Designing an antibody Fv against a streptococcal cytoplasmic protein

How does an antibody grip a surface where greasy, polar and charged groups lie side by side? This site on a cytoplasmic protein from Streptococcus mixes leucines and methionines with glutamines, lysines and exposed backbone, spread over strands and loops. Each group that the binder covers gives up water and needs something suitable in return.

Target sequence: MEIKDLVLKNDILKDLVYLGQLETLSNFNGEKGQFQVHQVTDRKGMIFHVVTKASADLFEMKSAIELVNPVFFVDERYGASMTPALNVQAEKIVKK

Starting Fv: VH: QVQLQESGPGLVKPSQTLSLTCSFSGFSFSFRYMGIGWIRQPSGKGLEWLAYIRMDDVKEYNPSLKSRLTISKDTSKNQVSLKITSVTAADTAVYFCARVIPLVSDYWGQGTLVTVSS VL: DIQMTQSTSSLSASVGDRVTITCRASQRIDFELAWYQQKPGKAVKLLIYYAINLQSGVPSRFSGSGSGTDYTLTISSLQQEDFATYFCQQYYSTSYTFGQGTKLEIK

In silico complex, binder last:
């Protein structure tokens, strides 16, 4: 467990709003299945790309949401060093 | 690959209705927040947003032009149509369609020129 | 309507120069701004989304910055292929307005 993960989970992952879904994945972290990549923001310049298992849940654009059990990760496809967007895996997204 | 192509009449007379079609491919229908937008550019001028339709049929119109605009989609043909009524010379422009996801235009067509002239 | 103002309509620079292009919104837009590149005969290309995030496949010499009403596109070392017209767009409101454009000419 990285100290960065604990700090980011508690401080920067509150007051999030939903922007929309970017894509679906058939594989994530070596697991085959159906996954959705969501875009969310803190309205302060941070963009988070959130990977969850696929669900039928619908969120209105710019509506308040919370992440369940979020963990930051590095993904070569999304990169961590080139943009301010951060990659997050979450159990699910819920309405706030 | 995401591809978009505009088609239109080229020349339209004043007061008529301008009809445009965007043909697209490469979209997954699981992307409900994705849509097609229309943008125009008069010669030597800037870009003007016209209308937007999502794959789940949510529609947005430029408020200053809303009374003249109608956007619709035909998912069986992978097409989105825009109609502009009562055209004038001010509607002469290159018309673009673009994919919007979730709110930014990430892929654009090449554009089609429409001239409104007597 | 939220008006987007690019105060400079045309800008000349040399290869290797650092170039900045500014965009001002008539009200706060909370980073909901994109930058686009338009070249003659080519499709418009998204460069920057949410004010500061680089689109995949865009060279790292491009960057976005700003907050509130004032936003900037920067090219850190201008290349010959970067001559184009650059537009900002707000997507905070449903009018989705564009700036007037800044034409970058390479000497």
């Amino acid at each position: 467990m990285e100290i960065k993960d604990l700090v980011l989970k508690n401080d920067i992952l509150k007051d999030l709003v939903y922007l929309g879904q970017l894509e679906t994945l058939s594989n994530f972290n070596g697991e085959k299945g159906q996954f959705q990549v969501h875009q969310v923001t803190d309205r302060k310049g941070m963009i988070f790309h959130v990977v969850t298992k696929a669900s039928a849940d619908l969120f209105e654009m710019k509506s308040a949401i919370e992440l369940v059990n979020p963990v930051f990760f590095v993904d070569e496809r999304y990169g961590a060093s080139m943009t301010p967007a951060l990659n997050v895996q979450a159990e699910k997204i819920v309405k706030k | 690959q995401v591809q978009l192509q505009e088609s239109g009449p080229g020349l339209v007379k004043p007061s008529q209705t301008l009809s445009l079609t965007c043909s697209f491919s490469g979209f997954s229908f699981s992307f409900r927040y994705m849509g097609i937008g229309w943008i125009r550019q008069p010669s030597g001028k800037g870009l003007e947003w016209l209308a937007y339709i999502r794959m789940d049929d949510v529609k947005e119109y430029n408020p200053s032009l809303k009374s003249r605009l109608t956007i619709s989609k035909d998912t069986s043909k992978n097409q989105v149509s825009l109609k502009i009524t009562s055209v004038t010379a001010a509607d002469t422009a290159v018309y673009f369609c673009a994919r919007v996801i979730p709110l930014v235009s990430d892929y654009w067509g090449q554009g089609t020129l429409v001239t409104v002239s007597s | 309507d939220i008006q987007m103002t690019q105060s400079t309509s045309s800008l000349s620079a040399s290869v290797g120069d650092r170039v900045t292009i500014t965009c001002r919104a008539s009200q706060r837009i909370d980073f909901e701004l994109a930058w686009y590149q338009q070249k003659p005969g080519k499709a418009v290309k998204l460069l920057i989304y949410y004010a500061i995030n680089l689109q995949s496949g865009v060279p790292s010499r491009f960057s976005g910055s700003g907050s509130g009403t004032d936003y900037t596109l920067t090219i850190s070392s201008l290349q010959q292929e970067d001559f184009a017209t650059y537009f900002c767009q707000q997507y905070y409101s449903t009018s989705y307005t564009f700036g007037q454009g800044t034409k970058l000419e390479i000497k």

Numbering is sequential along each chain, and binder residues are marked heavy or light. Each mutant is compared with the parent, the best design so far. Every structure and binding effect here is computed rather than measured.

1. Does light F31->N, in CDR-L1, compromise recognition of the target? Prediction: Yes, recognition is compromised. The phenylalanine lies against the target loop R43, K44 and G45, and the small polar amide probably cannot replace that broad contact. The mutant cannot be placed reliably, so its own contacts are unknown.

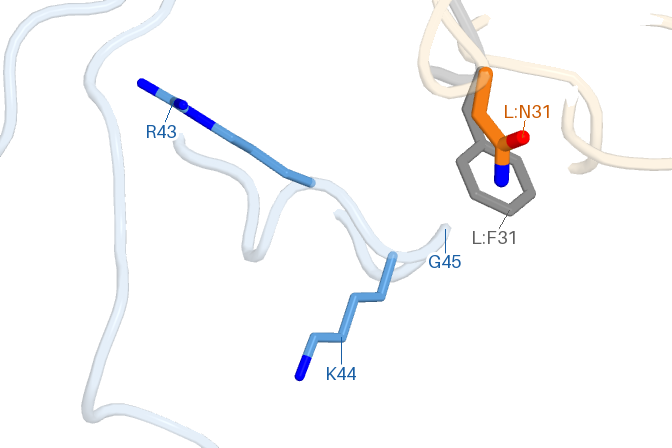
Light F31->N is shown beside target R43, K44 and G45, with the old side chain gray, the new one orange and target residues blue. The close-ups each come from a single predicted structure, whose polar contacts are dashed; the description keeps to bonds found in a majority of the models.

2. Is there any binding benefit from heavy R54->L + light E32->Q? Prediction: None, the pair is a large liability. In the parent, heavy R54 in CDR-H2 only grazes target M61, while light E32 in CDR-L1 forms a salt bridge with target K62. Neutralizing that glutamate is the likelier culprit, but the changes come together and the modelled complex is uncertain.

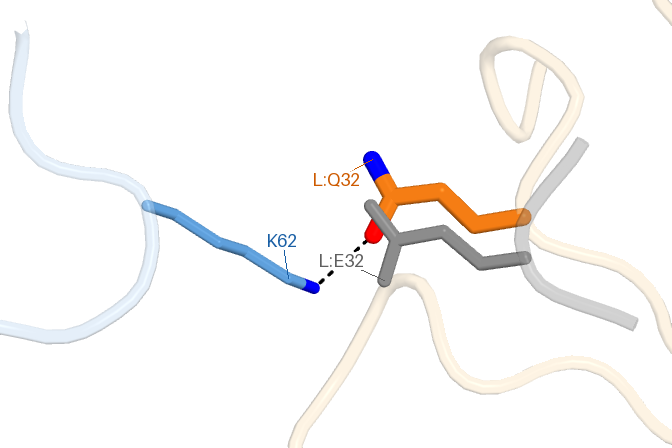
Light E32->Q is shown with target K62.

3. Would light F31->D be expected to raise or lower binding? Prediction: Lower it, most likely, and by a lot. An acid might seem to suit target R43 and K44, yet no dependable binding geometry emerges. Those side chains also have long hydrocarbon stems, and a ring resting against them may be worth more than a short carboxylate that is costly to dehydrate.

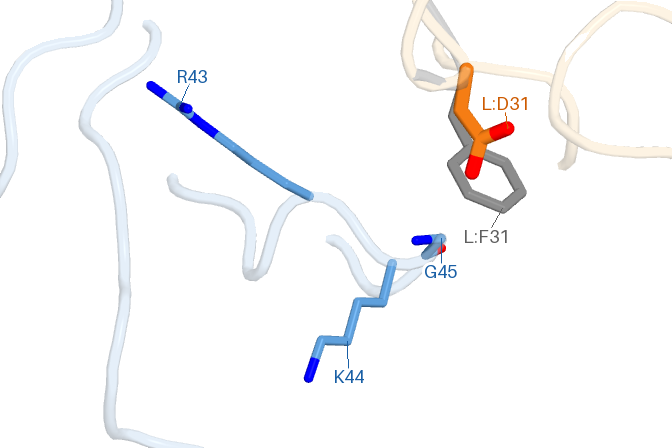
Light F31->D is laid onto the parent's pose beside target R43, K44 and G45.

4. How does light Y49->H alter the interaction? Prediction: It leaves the interaction about the same. This framework tyrosine skims target Q39, H49 and A85, and histidine skims only Q39. There seems to be little contact to lose in this parent, and tyrosine stays.

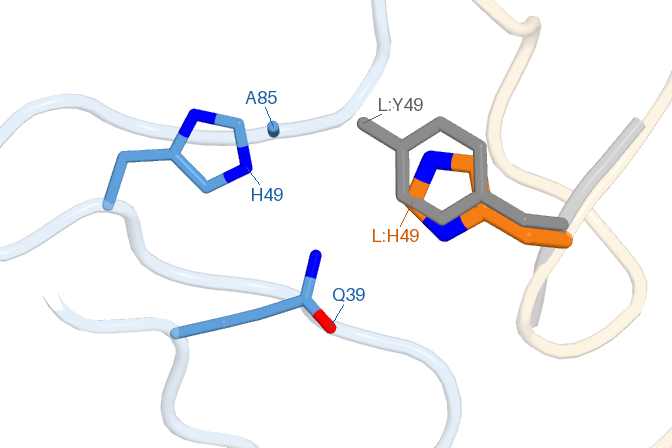
Light Y49->H is shown with target Q39, H49 and A85.

5. Is it fair to say that light L54->Y, in CDR-L2, outperforms the parent? Prediction: No, binding is on par. Leucine just reaches target M82 and T83, whereas tyrosine settles against both and against S81. The added contact brings no evident gain, and the change is not kept.

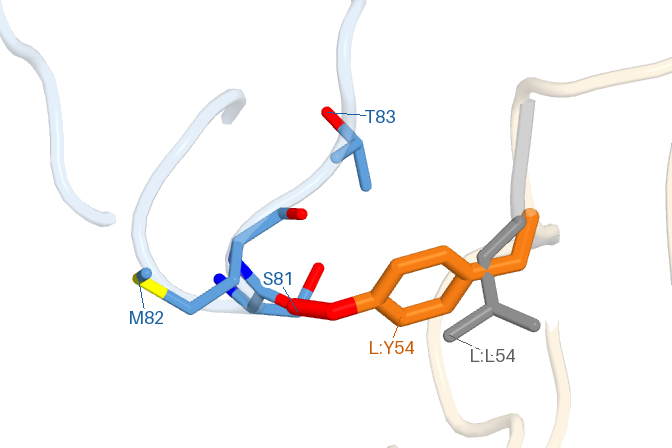
Light L54->Y is shown with target S81, M82 and T83.

6. Does light L54->V hurt binding? Prediction: No, binding is essentially unchanged. Valine trades faint contact with target M82 and T83 for faint contact with S81 and P84. Since larger and smaller side chains fare alike, this position looks peripheral, and leucine remains.

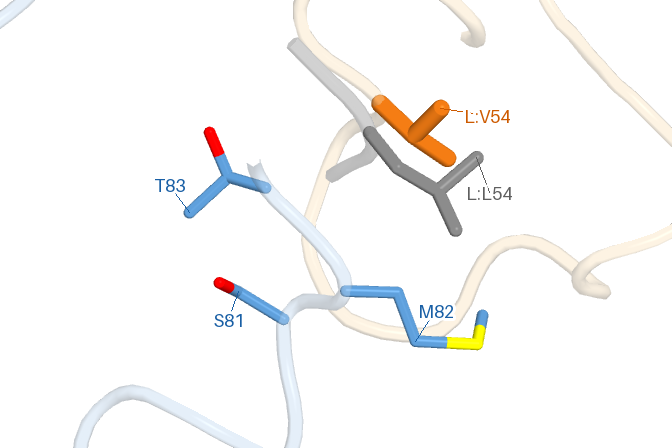
Light L54->V is shown with target S81, M82 and T83.

7. Does light Y91->F, in CDR-L3, compromise recognition? Prediction: No, recognition improves, and this mutant becomes the parent. Tyrosine hardly meets target K62, but with phenylalanine the residue's backbone hydrogen-bonds to it. Meanwhile light Y50 loses its hydrogen bond to target T41. Only a hydroxyl is removed, so the effect is probably indirect, perhaps a shift in how the loop sits.

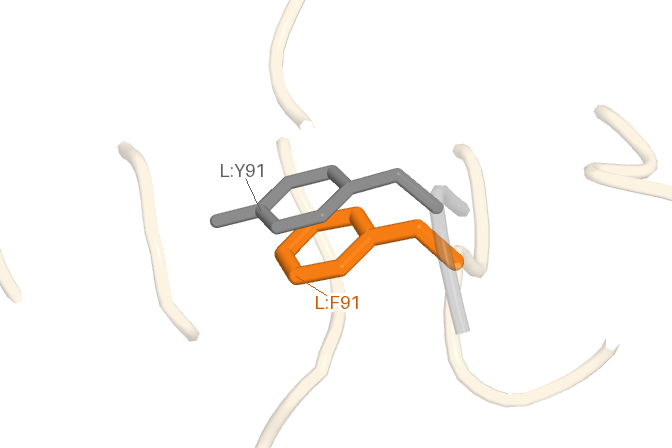
Light Y91->F is shown with no target residue near enough to draw.

8. Is there any benefit from light E32->W? Prediction: None, it is a liability. In the current parent, glutamate forms salt bridges with both target R43 and K62. Tryptophan instead leans on target L19 and K62, while three other contacts disappear: heavy I101 with target L22, heavy P102 with target Q39, and light N53 with target I47. Bulk appears a poor substitute for charge here, in keeping with mutant 2.

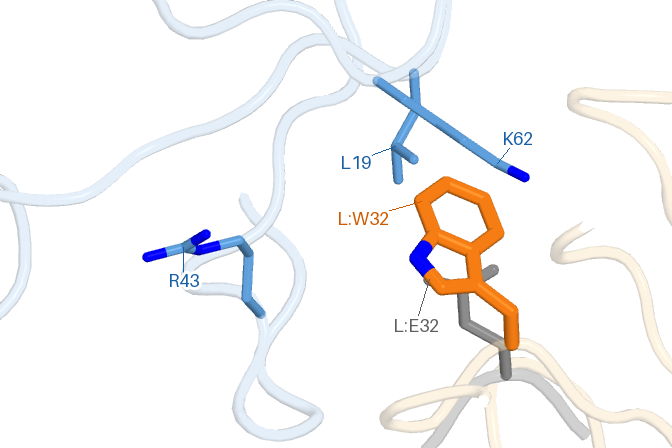
Light E32->W is shown with target L19, R43 and K62.

9. Would heavy P102->I, in CDR-H3, raise or lower binding? Prediction: Raise it, most likely, and the change is carried forward. Proline contacts target L19, G20 and Q39, while isoleucine keeps L19 and Q39 and reaches M82. Placing a branched hydrocarbon between a leucine and a methionine plausibly outweighs the contacts lost by heavy I101 with target L22 and by light N53 with target I47.

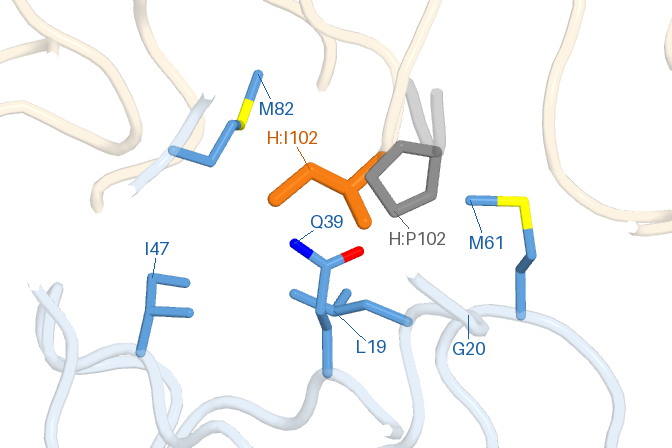
Heavy P102->I is shown among target L19, G20, Q39, I47, M61 and M82.

10. How does heavy F31->T + heavy Y52->M alter the interaction? Prediction: The interaction is enhanced, and both changes join the parent. In CDR-H1, phenylalanine rests on target E23, whereas threonine fits against target Q21 and L22 and hydrogen-bonds to the Q21 backbone. In CDR-H2, tyrosine brushes target M61, and methionine makes no lasting contact. The new hydrogen bond is an attractive explanation, but neither change is tested alone.

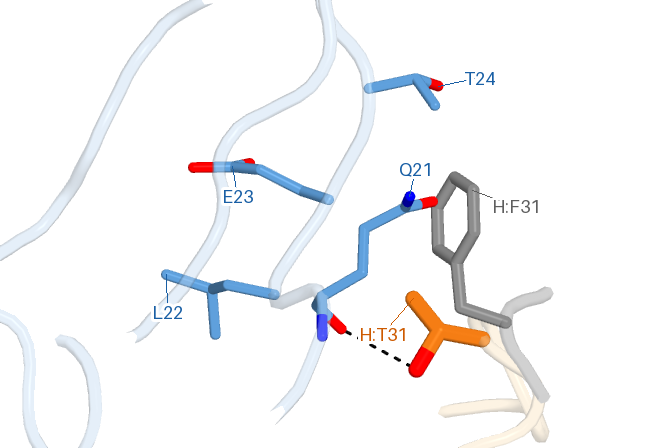
Heavy F31->T is shown with target Q21, L22, E23 and T24.

11. Does the reversal heavy I102->P outperform the parent? Prediction: No, it underperforms, so isoleucine stays. Proline touches target L19 and G20 but gives up Q39 and M82. Heavy I101 regains target L22, yet it and heavy V104 both leave target M82, and light Q55 loses its hydrogen bond to that residue's backbone. Isoleucine thus seems to support a whole cluster around the methionine.

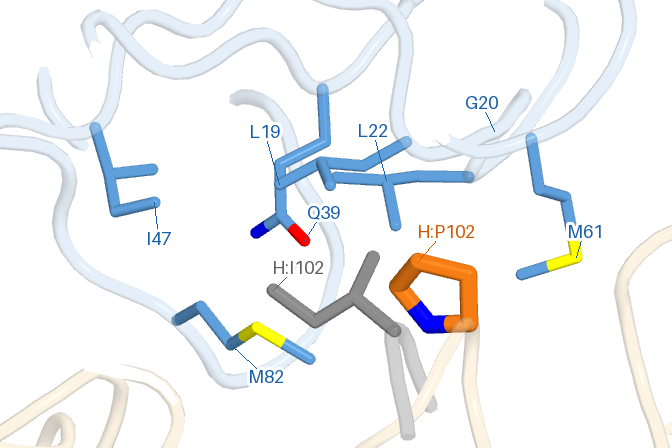
Heavy I102->P is shown among target L19, G20, L22, Q39 and M82.

12. Does light F31->G hurt binding? Prediction: Yes, it hurts binding. The ring covers target K44 and G45 in this parent, and glycine holds no persistent contact. Together with the asparagine and aspartate mutants, this suggests that the ring's packing is what matters.

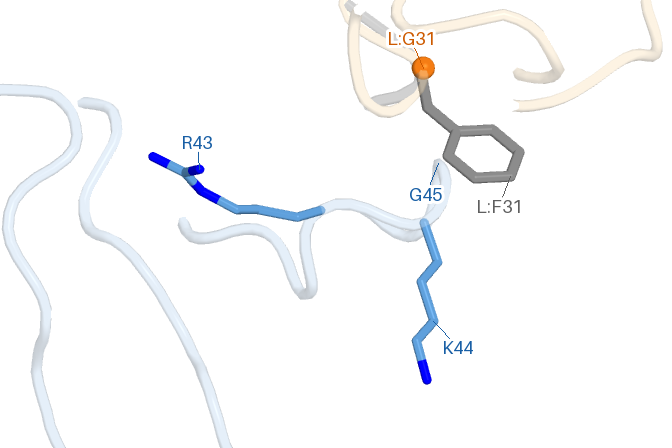
Light F31->G is shown with target R43, K44 and G45.

13. Does light S56->R, in CDR-L2, compromise recognition? Prediction: No, recognition is about the same, and serine is retained. Serine sits at the fringe of target G79 and A80. Arginine lies against A80 and forms a backbone-to-backbone hydrogen bond with target T83, neither of which uses its charge.

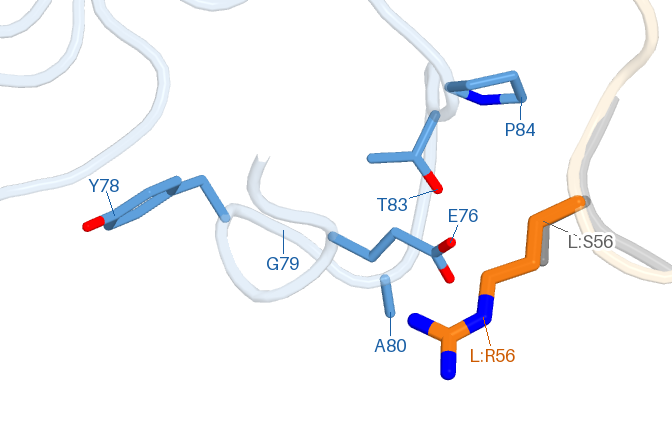
Light S56->R is shown near target G79, A80, T83 and P84.

14. Is there any benefit from light S56->N? Prediction: No benefit, no harm, and the parent stands. Asparagine replaces serine's glancing contacts with packing against target T83 and hydrogen bonds to its side chain and to the backbones of target G79 and T83. Such bonds may merely replace those made with water.

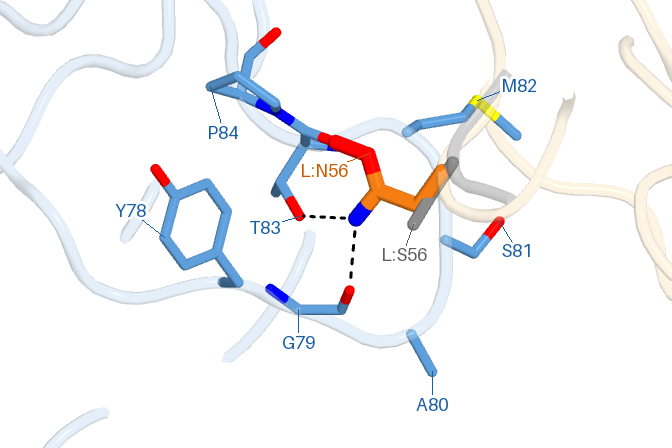
Light S56->N is shown along the target stretch from Y78 to P84.

15. Would light F31->W + light Y49->L raise or lower binding? Prediction: Lower it, most likely, and sharply. Tryptophan keeps target K44 and G45 and adds R43. Light Y49, however, now nestles against target I47 and M82 and hydrogen-bonds to the P84 backbone, and leucine sustains none of this. Heavy I102 gains target G20, L22 and M61, but heavy I101, I102 and V104 all lose target M82. Disruption of that cluster is a plausible cause, although neither change is isolated.

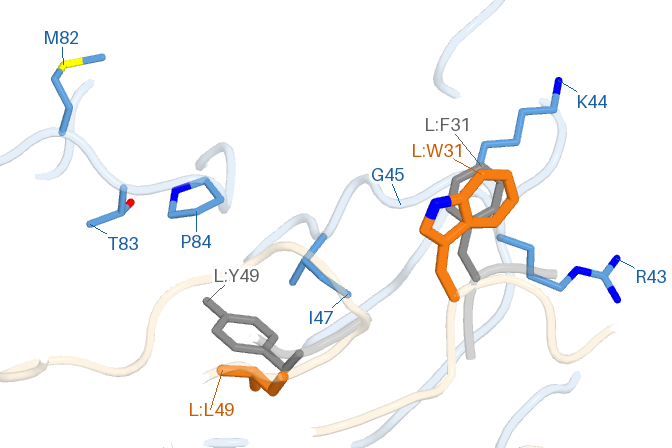
Light F31->W + light Y49->L is shown with target R43, K44, G45, I47, M82, T83 and P84.

The best design overall is mutant 10, carrying heavy F31->T + heavy Y52->M + heavy P102->I + light Y91->F. It is predicted to bind far better than the start, and its interface is modelled with confidence.

Final Fv: VH: QVQLQESGPGLVKPSQTLSLTCSFSGFSFSTRYMGIGWIRQPSGKGLEWLAMIRMDDVKEYNPSLKSRLTISKDTSKNQVSLKITSVTAADTAVYFCARVIILVSDYWGQGTLVTVSS VL: DIQMTQSTSSLSASVGDRVTITCRASQRIDFELAWYQQKPGKAVKLLIYYAINLQSGVPSRFSGSGSGTDYTLTISSLQQEDFATYFCQQFYSTSYTFGQGTKLEIK

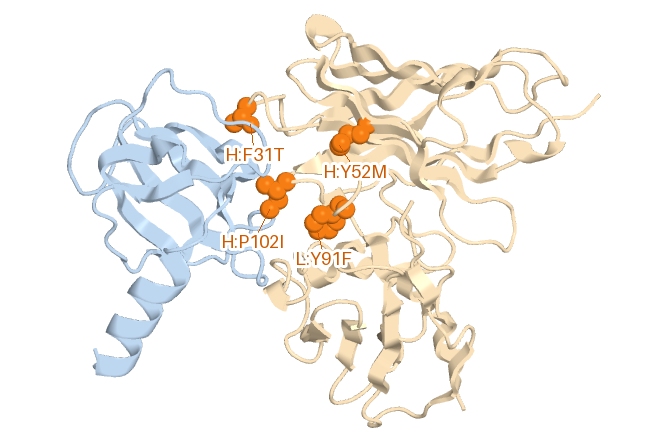
The whole final complex is shown with the target pale blue, the binder pale orange and side chains that differ from the start as orange spheres.

What, then, does this target want? The predictions favor a hydrophobic cluster around target M82, formed by isoleucine at heavy 102 with heavy I101, heavy V104 and light Y49, and edged by hydrogen bonds from heavy D106 and light Q55 to target S81. They favor phenylalanine at light 31 against target K44 and G45, and an acid at light 32 for target K62, which also meets the backbones of light F91 and Y92. Along the target strand around Q21, the favored design places the aromatic heavy Y33, never varied, and a small hydrogen-bonding threonine at heavy 31, tested only alongside heavy M52.

The predictions disfavor small or polar residues at light 31, losing the charge at light 32, proline at heavy 102, and tryptophan at light 31 paired with leucine at light 49. Light 54 and 56 tolerate the changes tried, but extra contacts there bring no predicted gain.